Student: Which surface of the target does this binder cover? The target is a glycosyltransferase 2-like domain-containing protein from Methanocorpusculaceae.

Target sequence: MREPDYVDECYADKDLSLLKKLTLVIPTYNRNYYLSRCLWYHAHFPFGEIIVADSSPEEKKVVNQETVAKVREMFGANVRYLAYEPETAKYGGDIYKKWRGALLLVKTQYSLFCTDREFEMPVAL

Starting binder: MSKQYFIGPASSGGGAFVIPMTKEVLDHLEKLDTEENGKEFLDWLLEQIDESDLSEKDKERVSSHVIDFMSGIIEYLKKKSN

Folding the sequences together gives this model.
Amino acid sequence: MREPDYVDECYADKDLSLLKKLTLVIPTYNRNYYLSRCLWYHAHFPFGEIIVADSSPEEKKVVNQETVAKVREMFGANVRYLAYEPETAKYGGDIYKKWRGALLLVKTQYSLFCTDREFEMPVAL
Amino acid sequence: MSKQYFIGPASSGGGAFVIPMTKEVLDHLEKLDTEENGKEFLDWLLEQIDESDLSEKDKERVSSHVIDFMSGIIEYLKKKSN
């Protein structure tokens, strides 16, 4: 667990009820550790939904699905898991399929796109 | 009063950004299947950012992230169409 807890708490002290209008979209590929940290962190906040769009190899998808199940159970987090075929290019068809596919399923007023290179709290609300 | 779509940085230091899920955004997403439509969507997003209430620094930062992200998608769509 990594802590700039002070920074996160400053941003988390804002009106968290606005997060209900926001869907967090997390595309992921072959990064079980990063996804686990990202999910455990964001599951503390009342997002309207969290969508994990996973194009990892099958054995890693199993691990990621277990992580999703654990955060659902531990936090009651509203997490949707979407599986995609593995791709080799991050900017090409893999990104297109995951990002567009996930966004078309967003039901809230806003979406937050969190790239797998970034680990951020939403502060723009 | 003019209506502004909020497209802006999600945090002070990251590449994450917020997209309002309006009908216009959804229409662009559904037709995002050719290089031409991808370029149209990118141009539209950049216009929304430019017309926003963001600071000039935030406009530049968010536009840079949007361009980087959409360029990958547009290149894929270009190759897909020949």

Tutor: It covers a target helix bearing Ile95, Tyr96, Trp99 and Leu103, and the strand from Tyr110 to Phe113. Every structure and binding outcome here is computed, not measured. Each trial changes the best binder so far, the parent sequence.

Student: Do isoleucine in place of Ser11, tyrosine in place of Glu30 and threonine in place of Tyr76 hold the target more firmly?

Tutor: No, less firmly, by prediction. Ile11 and Tyr30 add contacts, but threonine loses the ring's packing against target Gly92, Gly93 and Tyr96, which may outweigh them.

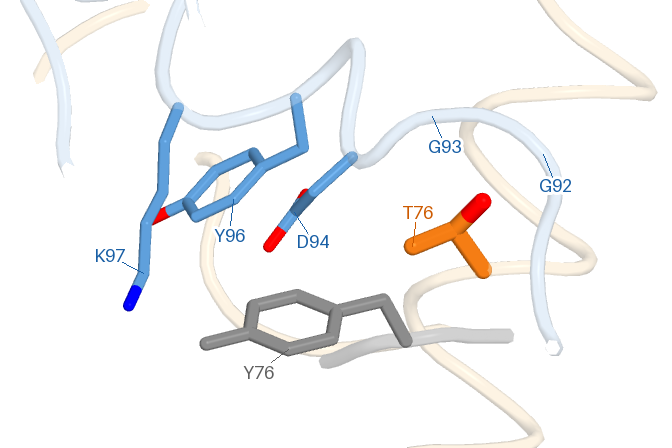
Threonine in place of Tyr76 near target Gly92 and Tyr96, with the old side chain gray, the new orange and the target blue. Each close-up shows one of several predicted models, with close polar atoms joined by dashes; the text follows the consensus of the predictions, so the two can differ.

Student: Suppose the parent sequence acquires tyrosine in place of Leu29 and isoleucine in place of Phe69. Which way does binding move?

Tutor: Far downward, the prediction says. Both original residues lie against target Trp99. The variant cannot be placed reliably, so disruption there is only an inference.

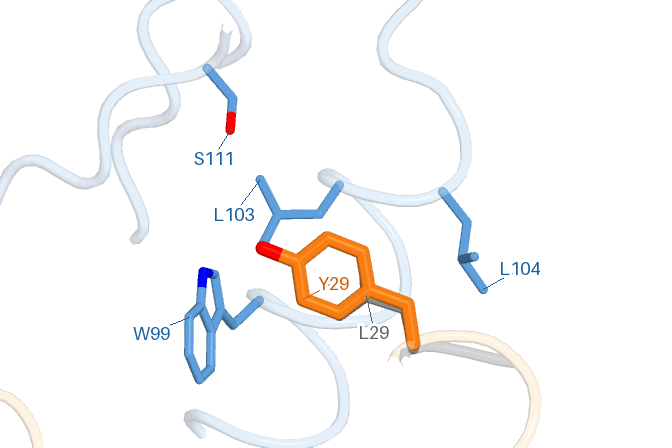
Tyrosine in place of Leu29, near target Trp99 and Leu103.

Student: Judge alanine in place of Phe17, methionine in place of Glu30 and tyrosine in place of Phe69: does binding drop?

Tutor: Yes, predicted binding drops. The binder shifts, and position 17 loses its packing and backbone hydrogen bond with target Phe113, though any of the changes could contribute.

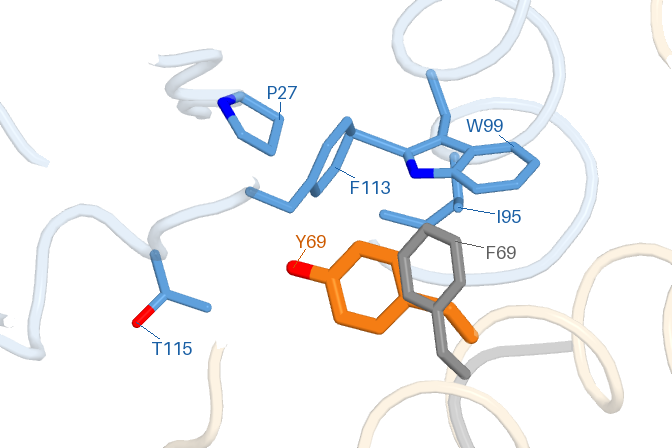
Tyrosine in place of Phe69, near target Ile95, Trp99 and Phe113.

Student: Is binding firmer with histidine in place of Ala16 and methionine in place of Glu30?

Tutor: No, about as firm in the model. In a shifted pose, histidine trades target Glu120 for neighbors including Leu112 and Met121, apparently an even exchange.

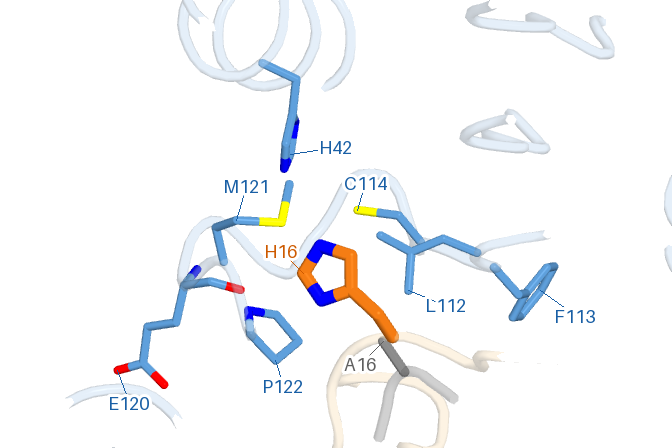
Histidine in place of Ala16, near target Leu112 and Met121.

Student: Where would glutamine in place of Phe6 and arginine in place of Leu26 send binding?

Tutor: Upward, by prediction, and both are kept. Leu26 only grazes the target, whereas the long, polar arginine hydrogen-bonds to the backbone of target Val106 and Thr108. That plausibly helps, although Gln6, without lasting contacts, may matter too.

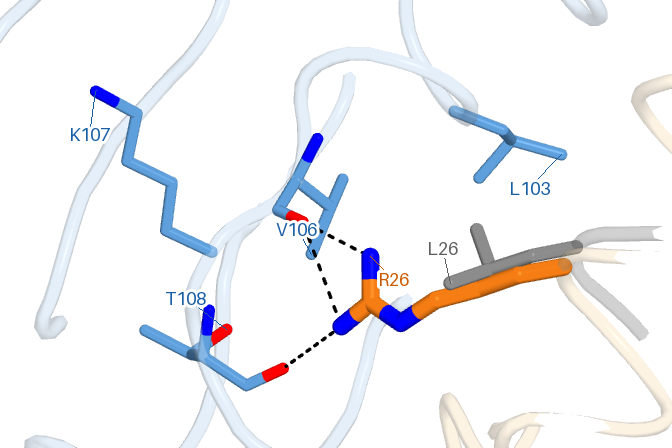
Arginine in place of Leu26, near target Val106 and Thr108.

Student: Does binding drop with alanine in place of Tyr5 and serine in place of Ala16?

Tutor: No, it is predicted to hold steady. Serine's hydrogen bond to the target's Phe113 backbone may offset reduced packing on target Tyr110.

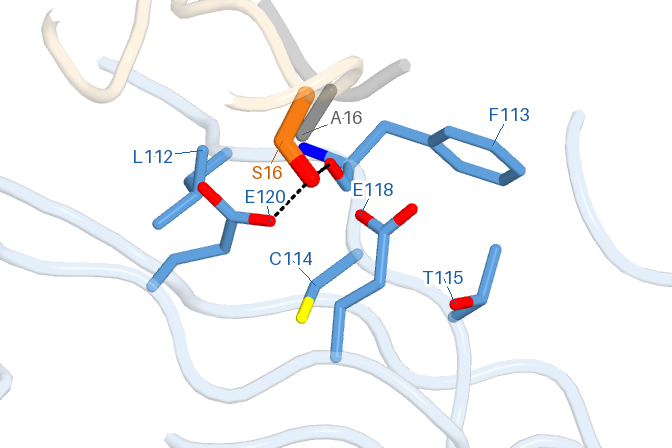
Serine in place of Ala16, near target Phe113 and Glu120.

Student: I'm curious whether valine in place of Ala16, proline in place of Leu32 and methionine in place of Tyr76 tighten the grip.

Tutor: No, the modelled grip is far weaker. The binder shifts, and proline loses leucine's contacts with target Tyr96 and Arg100. Its rigid ring may distort the loop, while position 76 also leaves Tyr96.

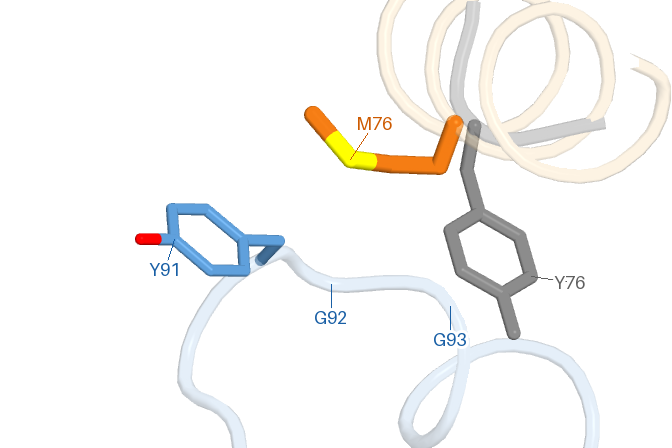
Methionine in place of Tyr76 near target Tyr91 and Gly92, with the old binder overlaid on the new pose.

Student: Which way does binding go with histidine in place of Met1, phenylalanine in place of Gln4 and tyrosine in place of Phe17?

Tutor: Probably nowhere; the prediction stays flat. His1 and Phe4 find no lasting partner, and Tyr17 merely brushes target Phe113, suggesting the earlier packing there is dispensable.

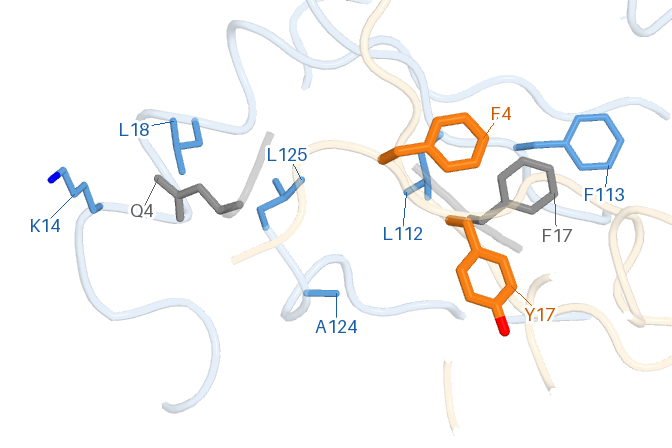
Tyrosine in place of Phe17 and phenylalanine in place of Gln4, with target Phe113 and Leu125.

Student: Judge isoleucine in place of Tyr5, arginine in place of Gly15 and serine in place of Ile19: does binding fall?

Tutor: No, computed binding holds. Serine gives up packing on target Phe113 but keeps the backbone hydrogen bond to Ser111, which needs no particular side chain.

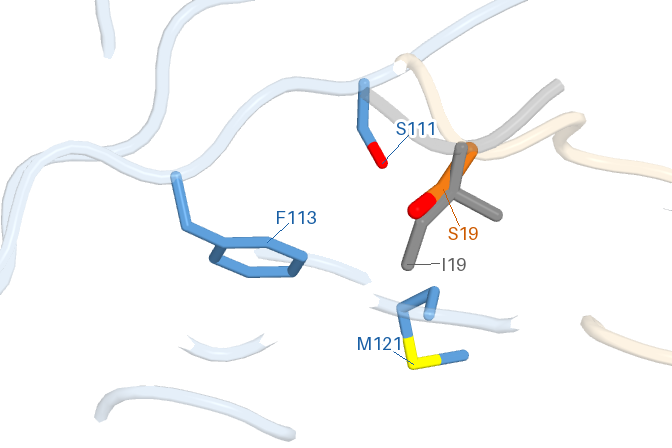
Serine in place of Ile19, near target Ser111 and Phe113.

Student: Is the target held more firmly with arginine in place of Leu32, proline in place of Gly72 and isoleucine in place of Leu77?

Tutor: No, far less firmly, as modelled. Positions 32 and 77 both nearly let go of target Tyr96, and proline may also disturb the binder's third helix.

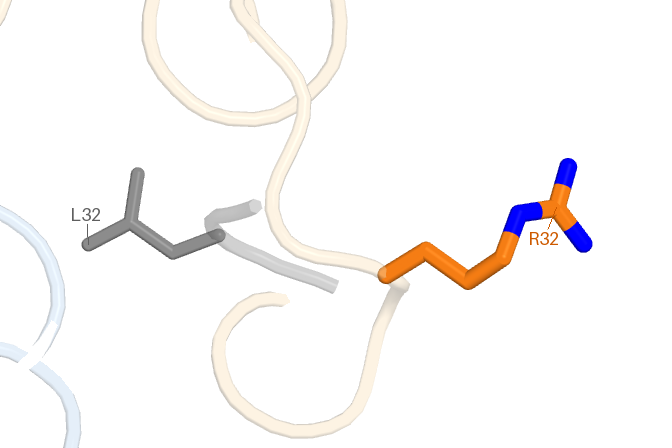
Arginine in place of Leu32, with the old binder overlaid on the new pose.

Student: Imagine aspartate in place of Ser2, leucine in place of Ile19 and glutamate in place of Lys79. Where does binding head?

Tutor: Upward in the prediction, making this the parent sequence. Reversing the charge at 79 creates a salt bridge with target Lys90, and Leu19 adds a hydrogen bond from its backbone to target Ser111. Either could help; Asp2 has no stable contact.

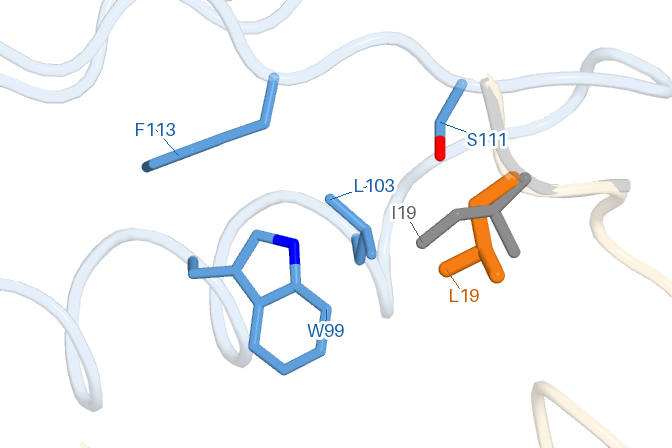
Leucine in place of Ile19, near target Trp99 and Ser111.

Student: Do asparagine in place of Gln4, glutamine in place of Met21 and aspartate in place of Glu79 lower binding?

Tutor: No, it is expected to stay level. Aspartate preserves the salt bridge, while glutamine exchanges packing on target Leu103 for a hydrogen bond to Ser111.

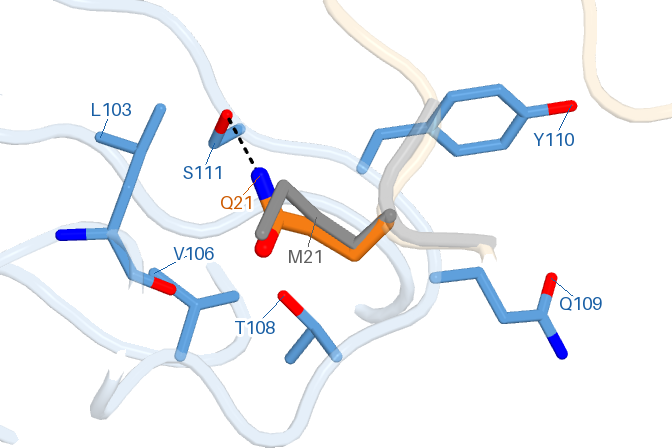
Glutamine in place of Met21, near target Leu103 and Ser111.

Student: Do histidine in place of Met21 and methionine in place of Ile73 give a firmer hold?

Tutor: No, the predicted hold is similar. Histidine retains backbone pairing with target Gln109, and methionine, hydrophobic like isoleucine, still covers target Tyr96 and Trp99.

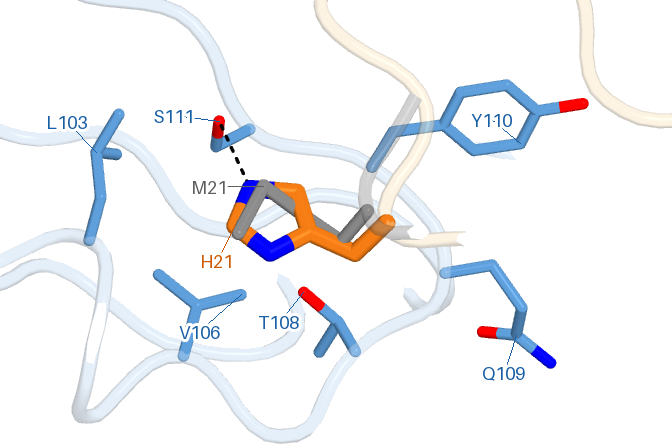
Histidine in place of Met21, near target Gln109 and Ser111.

Student: How would binding move with leucine in place of Gly8, lysine in place of Asp33 and threonine in place of Ser63?

Tutor: Upward, as computed, and all three carry forward. Leucine supplies a side chain that reaches target Leu125, a plausible hydrophobic gain. Thr63 makes no lasting contact, and Lys33 sits near the like-charged target Arg100, which hardly explains an improvement.

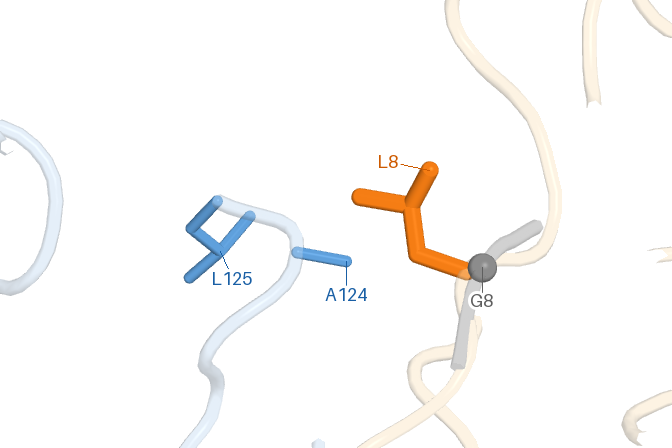
Leucine in place of Gly8, near target Ala124 and Leu125.

Student: Judge glutamine in place of Met21 with isoleucine in place of Leu32: does binding drop?

Tutor: No, modelled binding holds steady. Glutamine again bonds to target Ser111. Isoleucine stops packing on target Tyr96 but keeps the backbone hydrogen bond to it and the hydrophobic contact with Trp99.

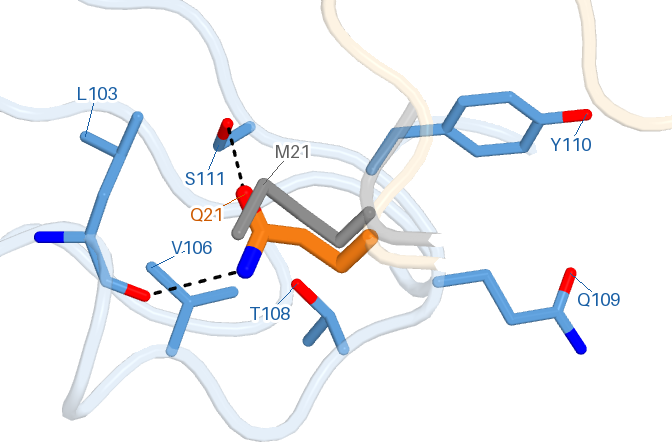
Glutamine in place of Met21, near target Val106 and Ser111.

Student: I wonder whether proline in place of Arg26, tyrosine in place of Phe69 and valine in place of Ile73 strengthen binding.

Tutor: No, they are predicted to weaken it. Proline loses the hydrogen bond to target Val106, and binder positions 29, 32, 69 and 73 all come off target Trp99.

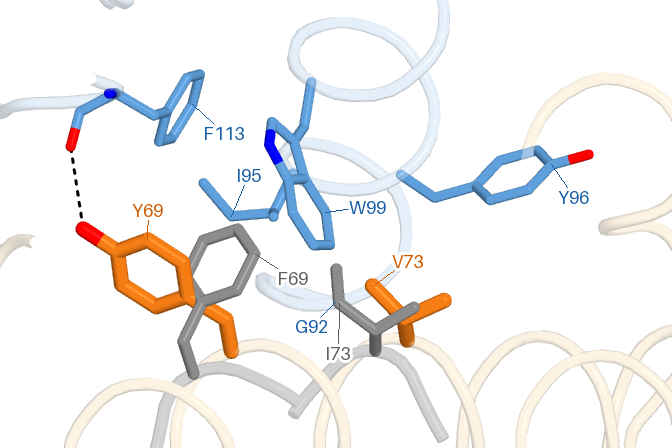
Tyrosine in place of Phe69 and valine in place of Ile73, near target Tyr96, Trp99 and Phe113.

Student: Where would glycine in place of Leu32 and methionine in place of Phe69 take binding?

Tutor: Far downward, by prediction. Glycine has no side chain to cover target Tyr96 and Trp99, methionine loses target Phe113, and the binder shifts.

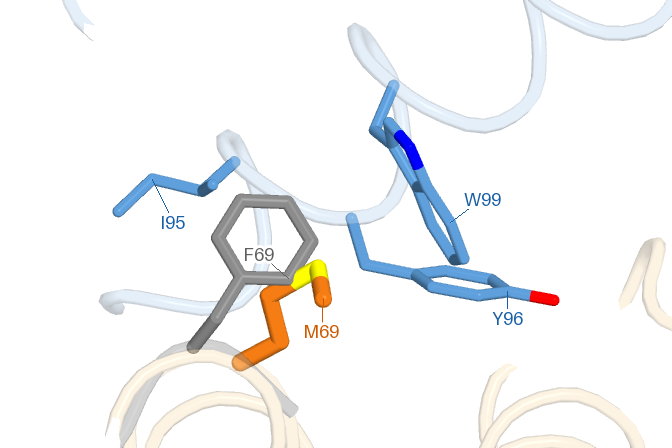
Methionine in place of Phe69 near target Ile95, Tyr96 and Trp99, with the old binder overlaid on the new pose.

Student: Does binding fall with leucine in place of Tyr5 and tyrosine in place of Phe69?

Tutor: Yes, computed binding falls. Position 5 leaves target Gln109, and Tyr69 keeps target Phe113 but loses Ile95 and Trp99. Its hydroxyl may suit this nonpolar patch poorly.

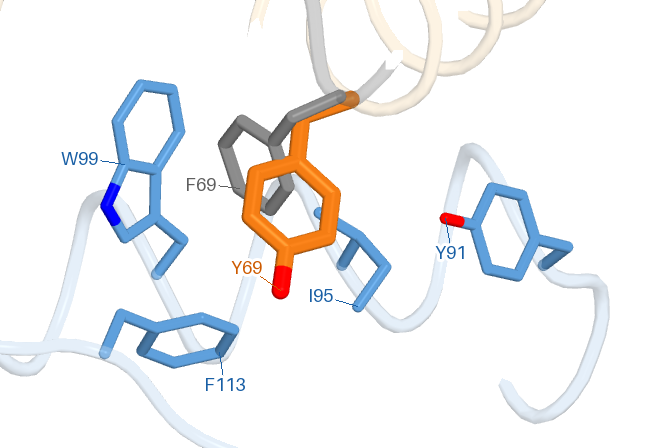
Tyrosine in place of Phe69, near target Ile95, Trp99 and Phe113.

Student: Which design comes out best?

Tutor: The one carrying Asp2, Gln6, Leu8, Leu19, Arg26, Lys33, Thr63 and Glu79. Its interface is confidently modelled, with predicted binding far better than at the start.

Final binder: MDKQYQILPASSGGGAFVLPMTKEVRDHLEKLKTEENGKEFLDWLLEQIDESDLSEKDKERVTSHVIDFMSGIIEYLKEKSN

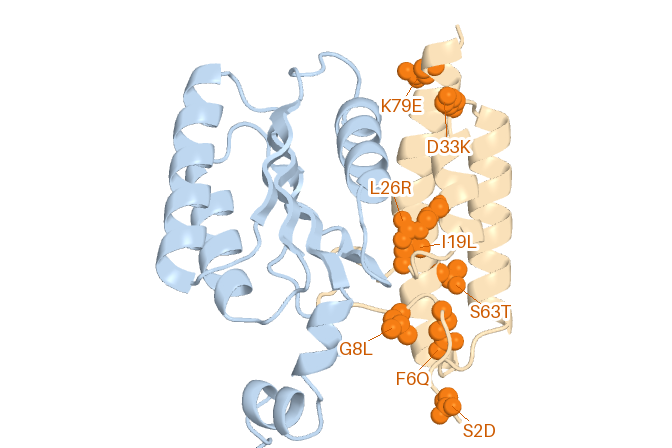
The final complex, with the target pale blue, the binder pale orange and changed side chains as orange spheres.

Student: So what does this target want from a binder?

Tutor: The predictions favor hydrophobic cover over target Ile95, Tyr96 and Trp99, supplied by binder Leu29, Leu32, Phe69, Met70, Ile73, Tyr76 and Leu77. Isoleucine at 32 and methionine at 73 appear acceptable. Binder positions 19 and 21 pair with the target's backbone and tolerate polar side chains. Around the edge, the favored designs have leucine at 8, arginine at 26 and an acid at 79.

They disfavor proline, glycine or arginine at 32, and replacing Leu29, Phe69 or Tyr76. Because the changes always come in groups, each preference remains an inference.